User: A proline in a loop of nitroreductase A, from Opalinidae sp., lies against both helices of a 73-residue minibinder. Here are the two chains.

Target: MSKTFLEVIDSRISATQFSDKPVSDEIINQILQILSKCPTARNAHCYHICVVKDEKLKQQVAEHSNNQMWIASAPVLLVFFRDIKKRREVTGSDAEEHFSLVDATIACTYAQLAVENLGLKSRWIGGIDNVNMHKLFGLNPLFVATSVLPIGYVNSELKHNHQPYDMKTVTTFH

Starting binder: GPLNDFDDSPEAIRKKPIVRKLRKILLVIHEAMDEVEAKGKSGEMSKGKAEEVLAALQKKVDVVDDAASLVAQ

Here is the predicted structure of the unmutated complex.
Amino acid sequence: MSKTFLEVIDSRISATQFSDKPVSDEIINQILQILSKCPTARNAHCYHICVVKDEKLKQQVAEHSNNQMWIASAPVLLVFFRDIKKRREVTGSDAEEHFSLVDATIACTYAQLAVENLGLKSRWIGGIDNVNMHKLFGLNPLFVATSVLPIGYVNSELKHNHQPYDMKTVTTFH
Amino acid sequence: GPLNDFDDSPEAIRKKPIVRKLRKILLVIHEAMDEVEAKGKSGEMSKGKAEEVLAALQKKVDVVDDAASLVAQ
């Protein structure tokens, strides 16, 4: 069952079609336990995660994801929000408010790798309605959506033909 | 071609500068709500009065939230 870190990195590929196999609450809780260890600005965890299994709510999330209705076919969605109010409470001002976006982004990154490690697939959805998503969950408008992560098992091994990016184009040594 | 590993699908145009300003207004309202809640707990304001003020402030939150949705349409 254990993958090496490099196997997790090598196997990670986006999926848009998922099998009917449900994702257990135990697996979801394992993902959340991994997220509890992610680094956050001032160790404050200024993000919020909605775990979505309800079929109608998944359809609404897909509608709010640029109408990508295939998203609703995933057994579970994780919807990530930055928590702007909490960030302000931690800092006492609106200076560095963007670190709630950093926190939510790190959490989603850990989630995607955790998903791979647990034998599942996902796709990072950035094309979302960050003005209205909070309303689907009864959250106040200072929770601003940052990403949706559809998660599920896949029926066949996925391959992508991407070559690794040439890191020399973005790296300098000093 | 190869599947894009990150969905950045085009979205409806959003008025980000206006939405950012509306969110700053929401922060101010929530700070006032926090102060009213604290005064209700300390007894500086009666519990009933604090509840009335919080309900009035929540209505303002709802109005600003609706304005953000209208701007984003």

How do they fit together?

Advisor: That proline is the target's Pro141. The binder's helices cover it and neighboring Leu142, while the binder's N-terminal loop runs along target residues 123 to 127. Every structure and binding effect here is a prediction, as none of these binders has been made or tested. Each candidate alters the best design so far, initially the starting binder.

User: What happens with leucine in place of Phe6 and asparagine in place of Asp65?

Advisor: The pair is expected to hurt. In the binder's loop, Phe6 rests against target Trp124 and Gly126. In its second helix, Asp65 hydrogen-bonds to target His134 and touches Pro141. Asparagine removes a charge that may support that bond, but the candidate has no reliable placement to confirm this.

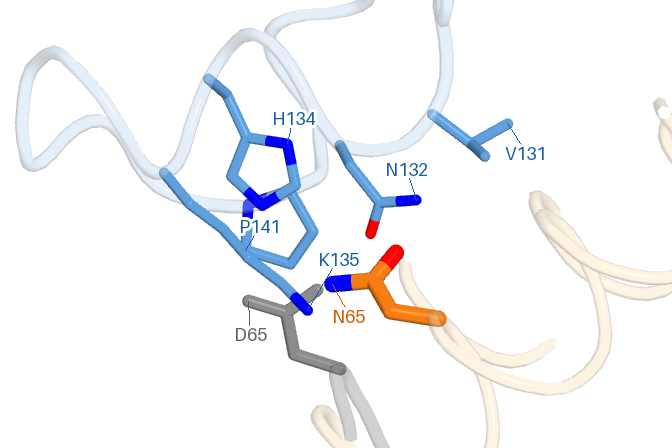
Asparagine in place of Asp65 near target His134 and Pro141, with the old side chain gray, the new one orange and target residues blue. Here and below, any dashes link polar atoms that lie close in one sampled model; the text goes by what most predictions agree on, which may be fewer bonds.

User: And glutamate in place of Arg14, with proline in place of Leu26?

Advisor: A weaker binder is expected. Both sit in the first helix, where Arg14 has no lasting contact and Leu26 covers target Pro141 and Leu142. Proline probably disrupts the helix, though the candidate's position is too uncertain to tell.

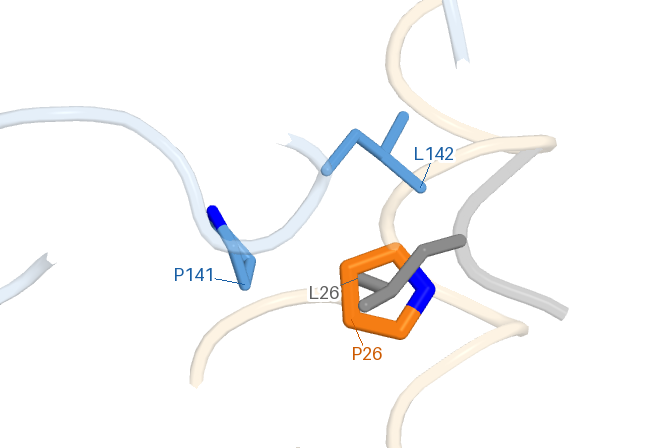
Proline in place of Leu26 by target Pro141 and Leu142, overlaid on the earlier pose.

User: What about glutamate in place of Asp7 and asparagine in place of Leu27?

Advisor: These are expected to hurt, and no dependable pose emerges. Asp7, in the loop, hydrogen-bonds to target Gln68 and the backbone at Trp124, Gly126 and Gly127. Leu27, in the first helix, nestles against target Ile84, Arg88 and Leu142. Glutamate may be too long, or asparagine too polar.

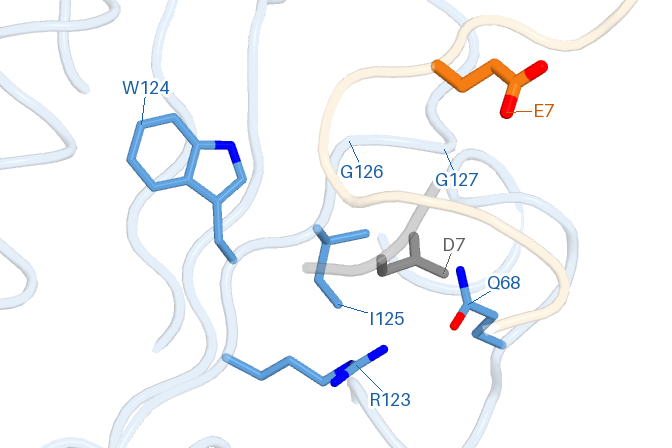
Glutamate in place of Asp7 near target Gln68 and Gly127, overlaid on the earlier pose.

User: How about glutamine in place of Leu3 and phenylalanine in place of Arg14?

Advisor: Little change in binding is expected. Neither original residue holds the target steadily. Gln3, in the loop, only grazes target His162, and Phe14 finds no regular partner. The starting binder stays.

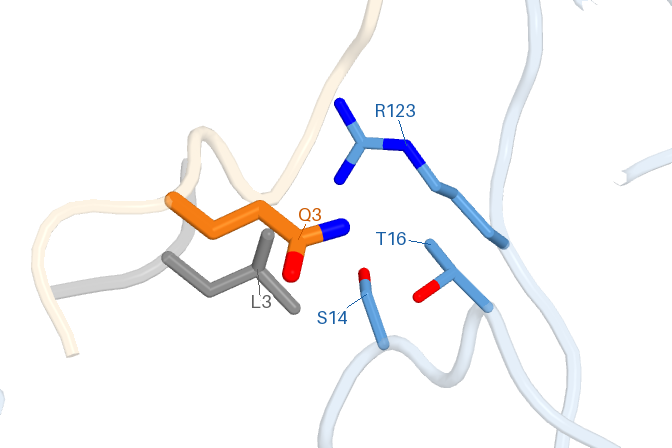
Glutamine in place of Leu3 near target Ser14, Thr16 and Arg123.

User: Suppose we take isoleucine in place of Asp7 and aspartate in place of Glu11?

Advisor: That candidate is expected to bind more weakly. Isoleucine cannot make Asp7's side-chain hydrogen bonds, while Glu11, in the first helix, only brushes target Asn66 and Ile128. Position 7 is the likelier cause, but the new arrangement is unresolved.

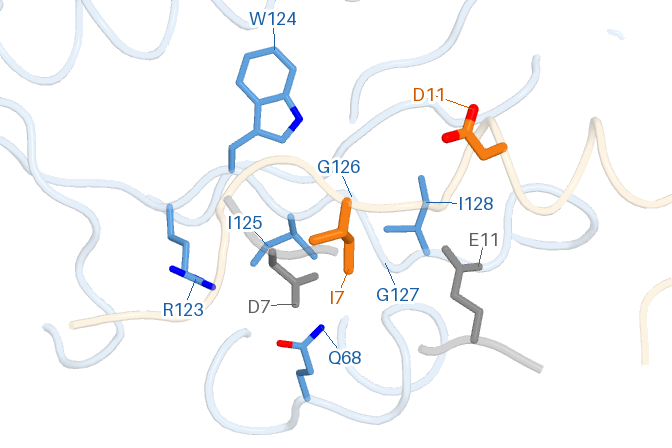
Isoleucine in place of Asp7 and aspartate in place of Glu11 near target Gln68 and Ile128, overlaid on the earlier pose.

User: And aspartate in place of Asn4, with tyrosine in place of Leu26?

Advisor: Together they are expected to hurt. Asn4, in the loop, has a backbone hydrogen bond with target Arg123, which aspartate could in principle keep. Tyrosine may be too bulky for Leu26's spot beside target Pro141 and Leu142, though no trustworthy pose shows it.

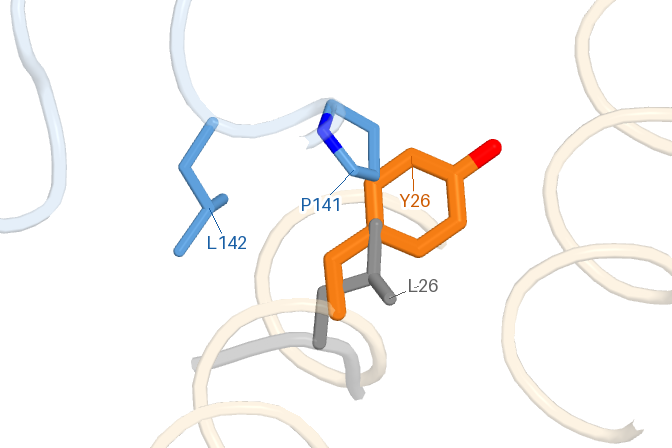
Tyrosine in place of Leu26 beside target Pro141 and Leu142.

User: What of tyrosine in place of Phe6 and threonine in place of Asp65?

Advisor: Binding is expected to weaken, and the placement is uncertain. Tyrosine adds a hydroxyl to the ring beside target Trp124. Threonine is uncharged, less suited to helices, and may not reach target His134. Either could be responsible.

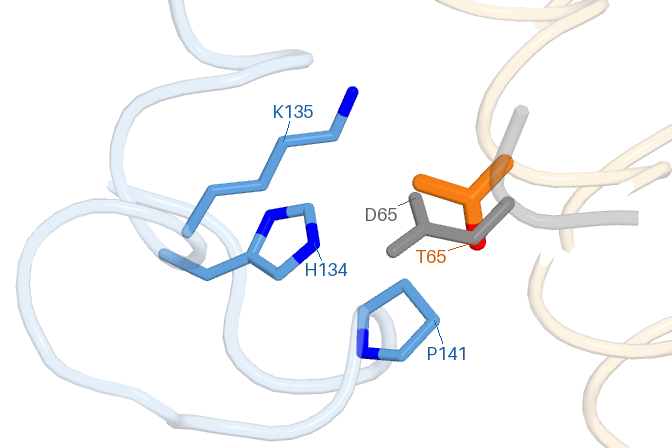
Threonine in place of Asp65 near target His134, Lys135 and Pro141.

User: How do isoleucine in place of Pro2 and methionine in place of Lys60 fare?

Advisor: They are expected to make no real difference. At the loop's tip, Ile2 keeps proline's contact with target His162 and adds Asn161. Position 60, in the second helix, engages nothing steadily either way. Neither substitution is kept.

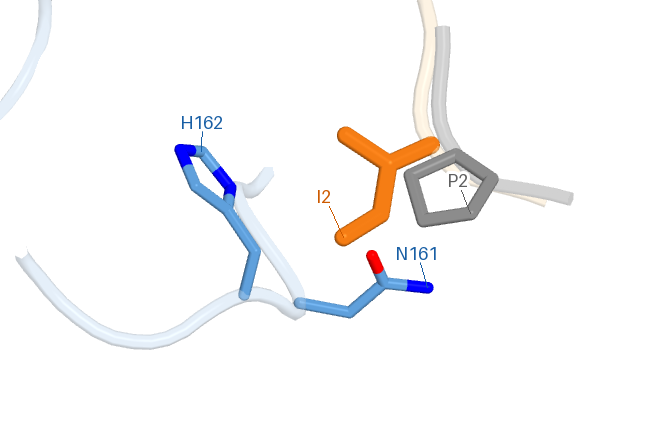
Isoleucine in place of Pro2 beside target Asn161 and His162.

User: And glutamine in place of Arg14, with isoleucine in place of Glu31?

Advisor: Expected binding is about the same, so the starting binder remains. Gln14 gains a hydrogen bond to target Asn130. Ile31, in the first helix, trades a salt bridge with target Arg88 for nonpolar contact, and the loop rearranges its bonds. Gains and losses may cancel.

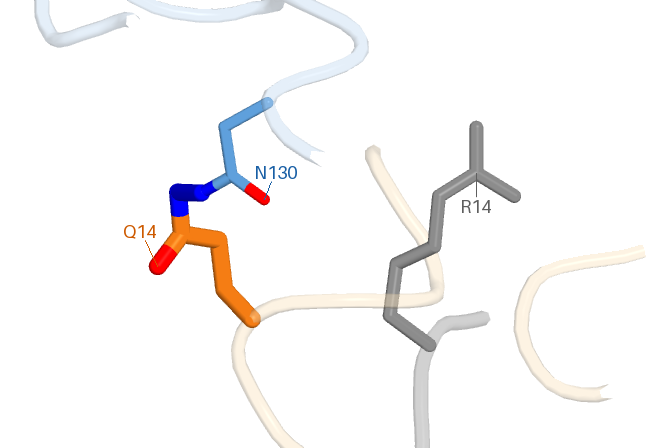
Glutamine in place of Arg14 by target Asn130, with the old binder overlaid on the new pose.

User: What about phenylalanine in place of His30 and methionine in place of Ala68?

Advisor: This pair is expected to help, and it becomes the best design so far. In the first helix, Phe30 keeps histidine's contacts with target Lys85 and Leu142 and adds Asn140. A nonpolar ring plausibly suits the leucine and the lysine's hydrocarbon stem. Met68, in the second helix, lightly touches target Pro141 as well as Val131, so it may share the credit.

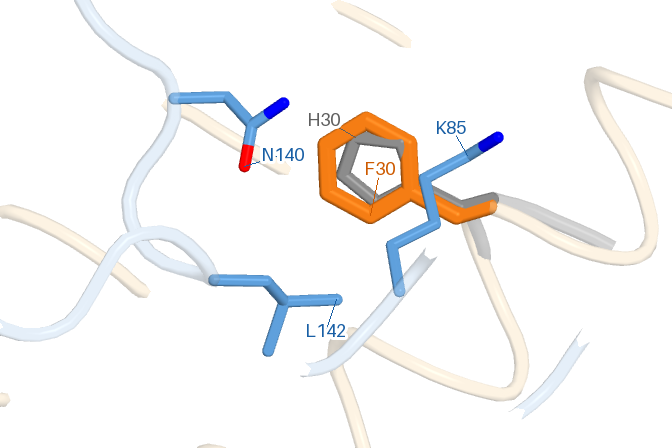
Phenylalanine in place of His30 among target Lys85, Asn140 and Leu142.

User: And leucine in place of Phe6, with alanine in place of Pro17?

Advisor: A stronger binder is expected, and both are carried forward. The pose shifts, with Leu6 lying against target Gly126 and Gly127 where phenylalanine met Trp124. Glycines let a side chain approach the backbone closely. Position 17 makes no steady contact, but alanine may stabilize the first helix. Leu6 also appears in the weaker Asn65 candidate, which casts suspicion on that asparagine, although the backgrounds differ.

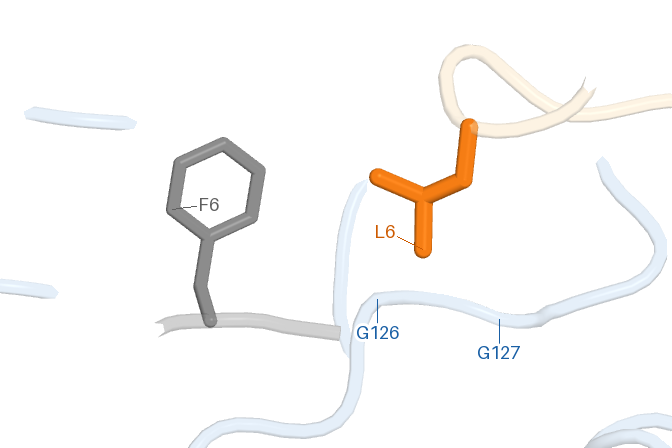
Leucine in place of Phe6 by target Gly126 and Gly127, with the old binder overlaid on the new pose.

User: How about isoleucine in place of Val19 and lysine in place of Met33?

Advisor: They are expected to help, giving a new best design so far. Both are in the first helix, where Ile19 just reaches target Val131 and Lys33, like methionine, has no steady partner. In the loop, binder Asp5 gains contact with target Gly127 and a backbone-to-backbone hydrogen bond with Ile128, so the benefit may be indirect.

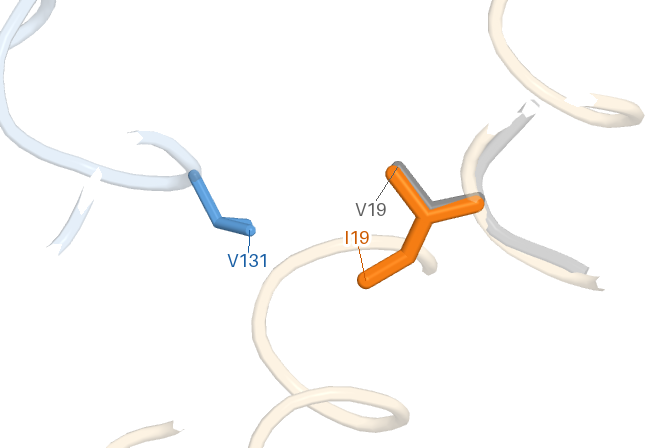
Isoleucine in place of Val19 near target Val131.

User: What happens with arginine in place of Lys24 and isoleucine in place of Ala72?

Advisor: This candidate is expected to be a much weaker binder. Position 24, in the first helix, still skims target Asp94, and position 72, ending the second, still meets Val131. However, binder Asp5 loses its bonds to target Gly127 and some of its hold on Ile128. Bulkier isoleucine may nudge the binder out of place.

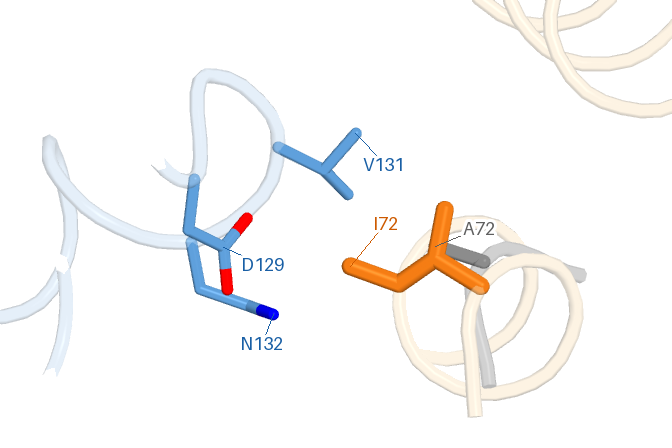
Isoleucine in place of Ala72 near target Asp129, Val131 and Asn132.

User: And asparagine in place of Asp5, with glutamate in place of Asp34?

Advisor: These are expected to hurt. Asn5 keeps hold of target Ile128 but bonds to the backbone of Gly126 instead of Gly127. Charged aspartate may suit those backbone amides better. Glu34, in the first helix, retains both the salt bridge to target Lys85 and the unfavorable closeness to Glu89.

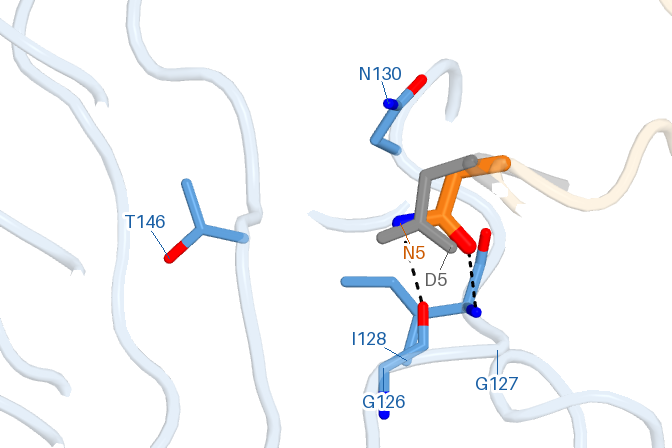
Asparagine in place of Asp5 beside target Gly126, Gly127 and Ile128.

User: What about glutamate in place of Asp34, with tyrosine in place of Asp65?

Advisor: Much weaker binding is expected. Glu34 again pairs with target Lys85. Tyr65 gives up the hydrogen bond to target His134 for one to Asn132, and leans on His134, Lys135 and Pro141. Binder Val61 loses target Pro141 and binder Ser69 loses its bond to Lys135, suggesting that the ring displaces the second helix.

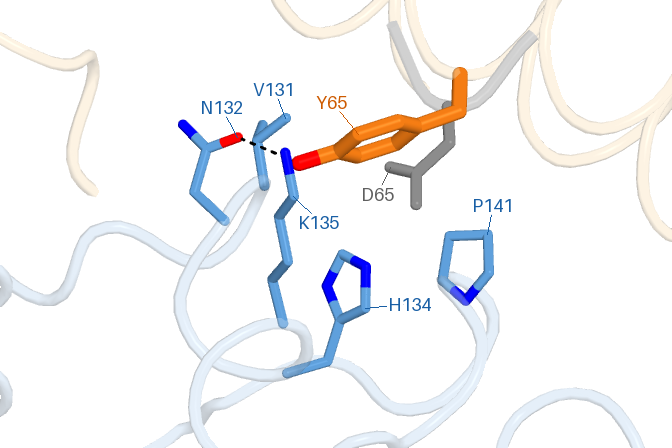
Tyrosine in place of Asp65 among target Asn132, His134, Lys135 and Pro141.

User: And alanine in place of Ile19, with threonine in place of Lys24?

Advisor: The pair is expected to hurt badly. Ala19 still grazes target Val131, Thr24 loses a faint contact with target Asp94, and binder Asn4 and Asp5 slip off target Gly127. Such small changes at the substituted positions do not readily explain so large a drop.

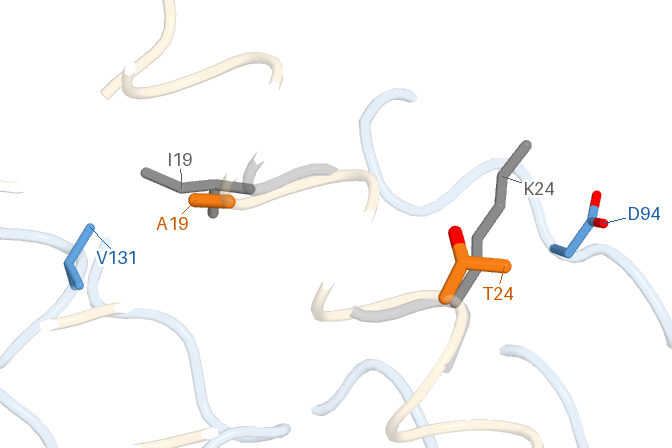
Alanine in place of Ile19 and threonine in place of Lys24 near target Val131 and Asp94.

User: How do histidine in place of Phe30 and alanine in place of Met68 do?

Advisor: Restoring these starting residues is expected to give a far weaker binder. His30 touches the same target residues as phenylalanine, Lys85, Asn140 and Leu142, while Ala68 no longer reaches Pro141. Nonpolar character may matter more than which neighbors are touched, though the two substitutions remain inseparable.

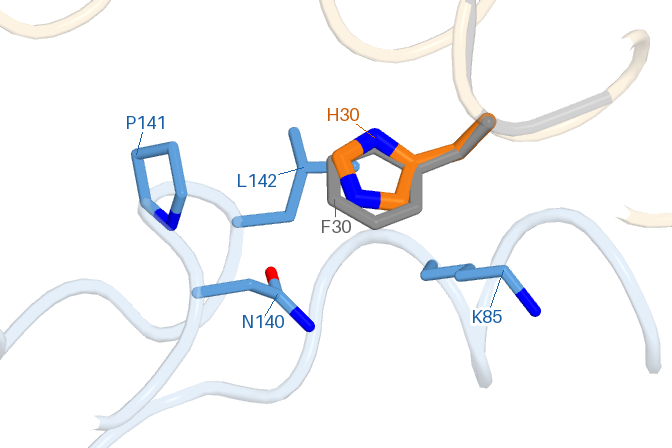
Histidine in place of Phe30 among target Lys85, Asn140 and Leu142.

User: And tyrosine in place of Leu26, with glutamate in place of Phe30?

Advisor: They are expected to hurt greatly. Tyr26 adds target Asn140 to Pro141 and Leu142, while Glu30 keeps only Leu142, putting a charge against a greasy side chain. Binder Leu27, Val61 and Asp65 lose target Ile84, Pro141 and His134 respectively, so both helices seem to be disturbed.

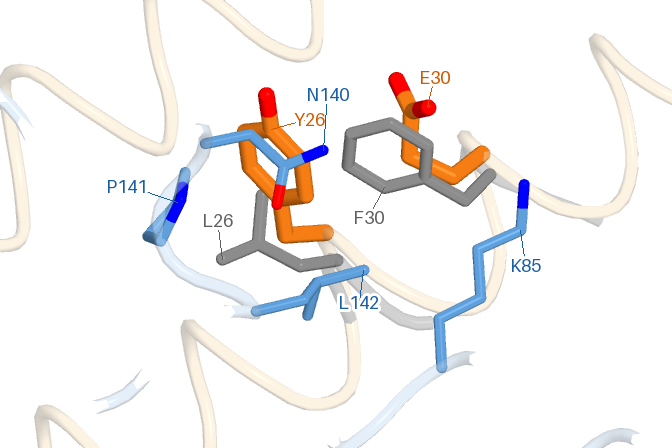
Tyrosine in place of Leu26 and glutamate in place of Phe30 near target Lys85, Asn140, Pro141 and Leu142.

User: Which design comes out best overall?

Advisor: The one carrying Leu6, Ala17, Ile19, Phe30, Lys33 and Met68. It is expected to be a far stronger binder than the start, and its interface is modelled with confidence.

Final binder: GPLNDLDDSPEAIRKKAIIRKLRKILLVIFEAKDEVEAKGKSGEMSKGKAEEVLAALQKKVDVVDDAMSLVAQ

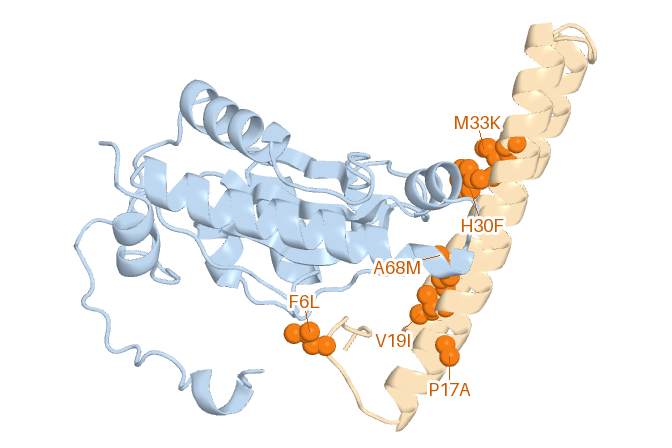
The final complex, with the target pale blue, the binder pale orange and side chains that differ from the start as orange spheres.

User: So what does this target want from a binder?

Advisor: The predictions favor nonpolar cover for the target's Pro141, Leu142 and Ile84, supplied by the binder's Leu26, Leu27, Phe30 and Val61. Around that core, they favor binder Asp65 at target His134, Ser69 at Asn132 and Lys135, Arg23 at the Asn130 backbone, and small Ala72 at Val131. Binder Asp34 and Glu31 pair with target Lys85 and Arg88, though the latter bridge appears replaceable. In the binder's loop, Asp5 and Leu6 suit the target backbone from Gly126 to Ile128.

They disfavor proline or tyrosine at binder position 26, polar residues at 27 or 30, added bulk at 72, and replacing Asp5 or Asp65. Replacing Asp7 is also disfavored in the starting pose, although it is not among the final design's main contacts. Since every substitution comes paired with another, each single-position preference is an inference.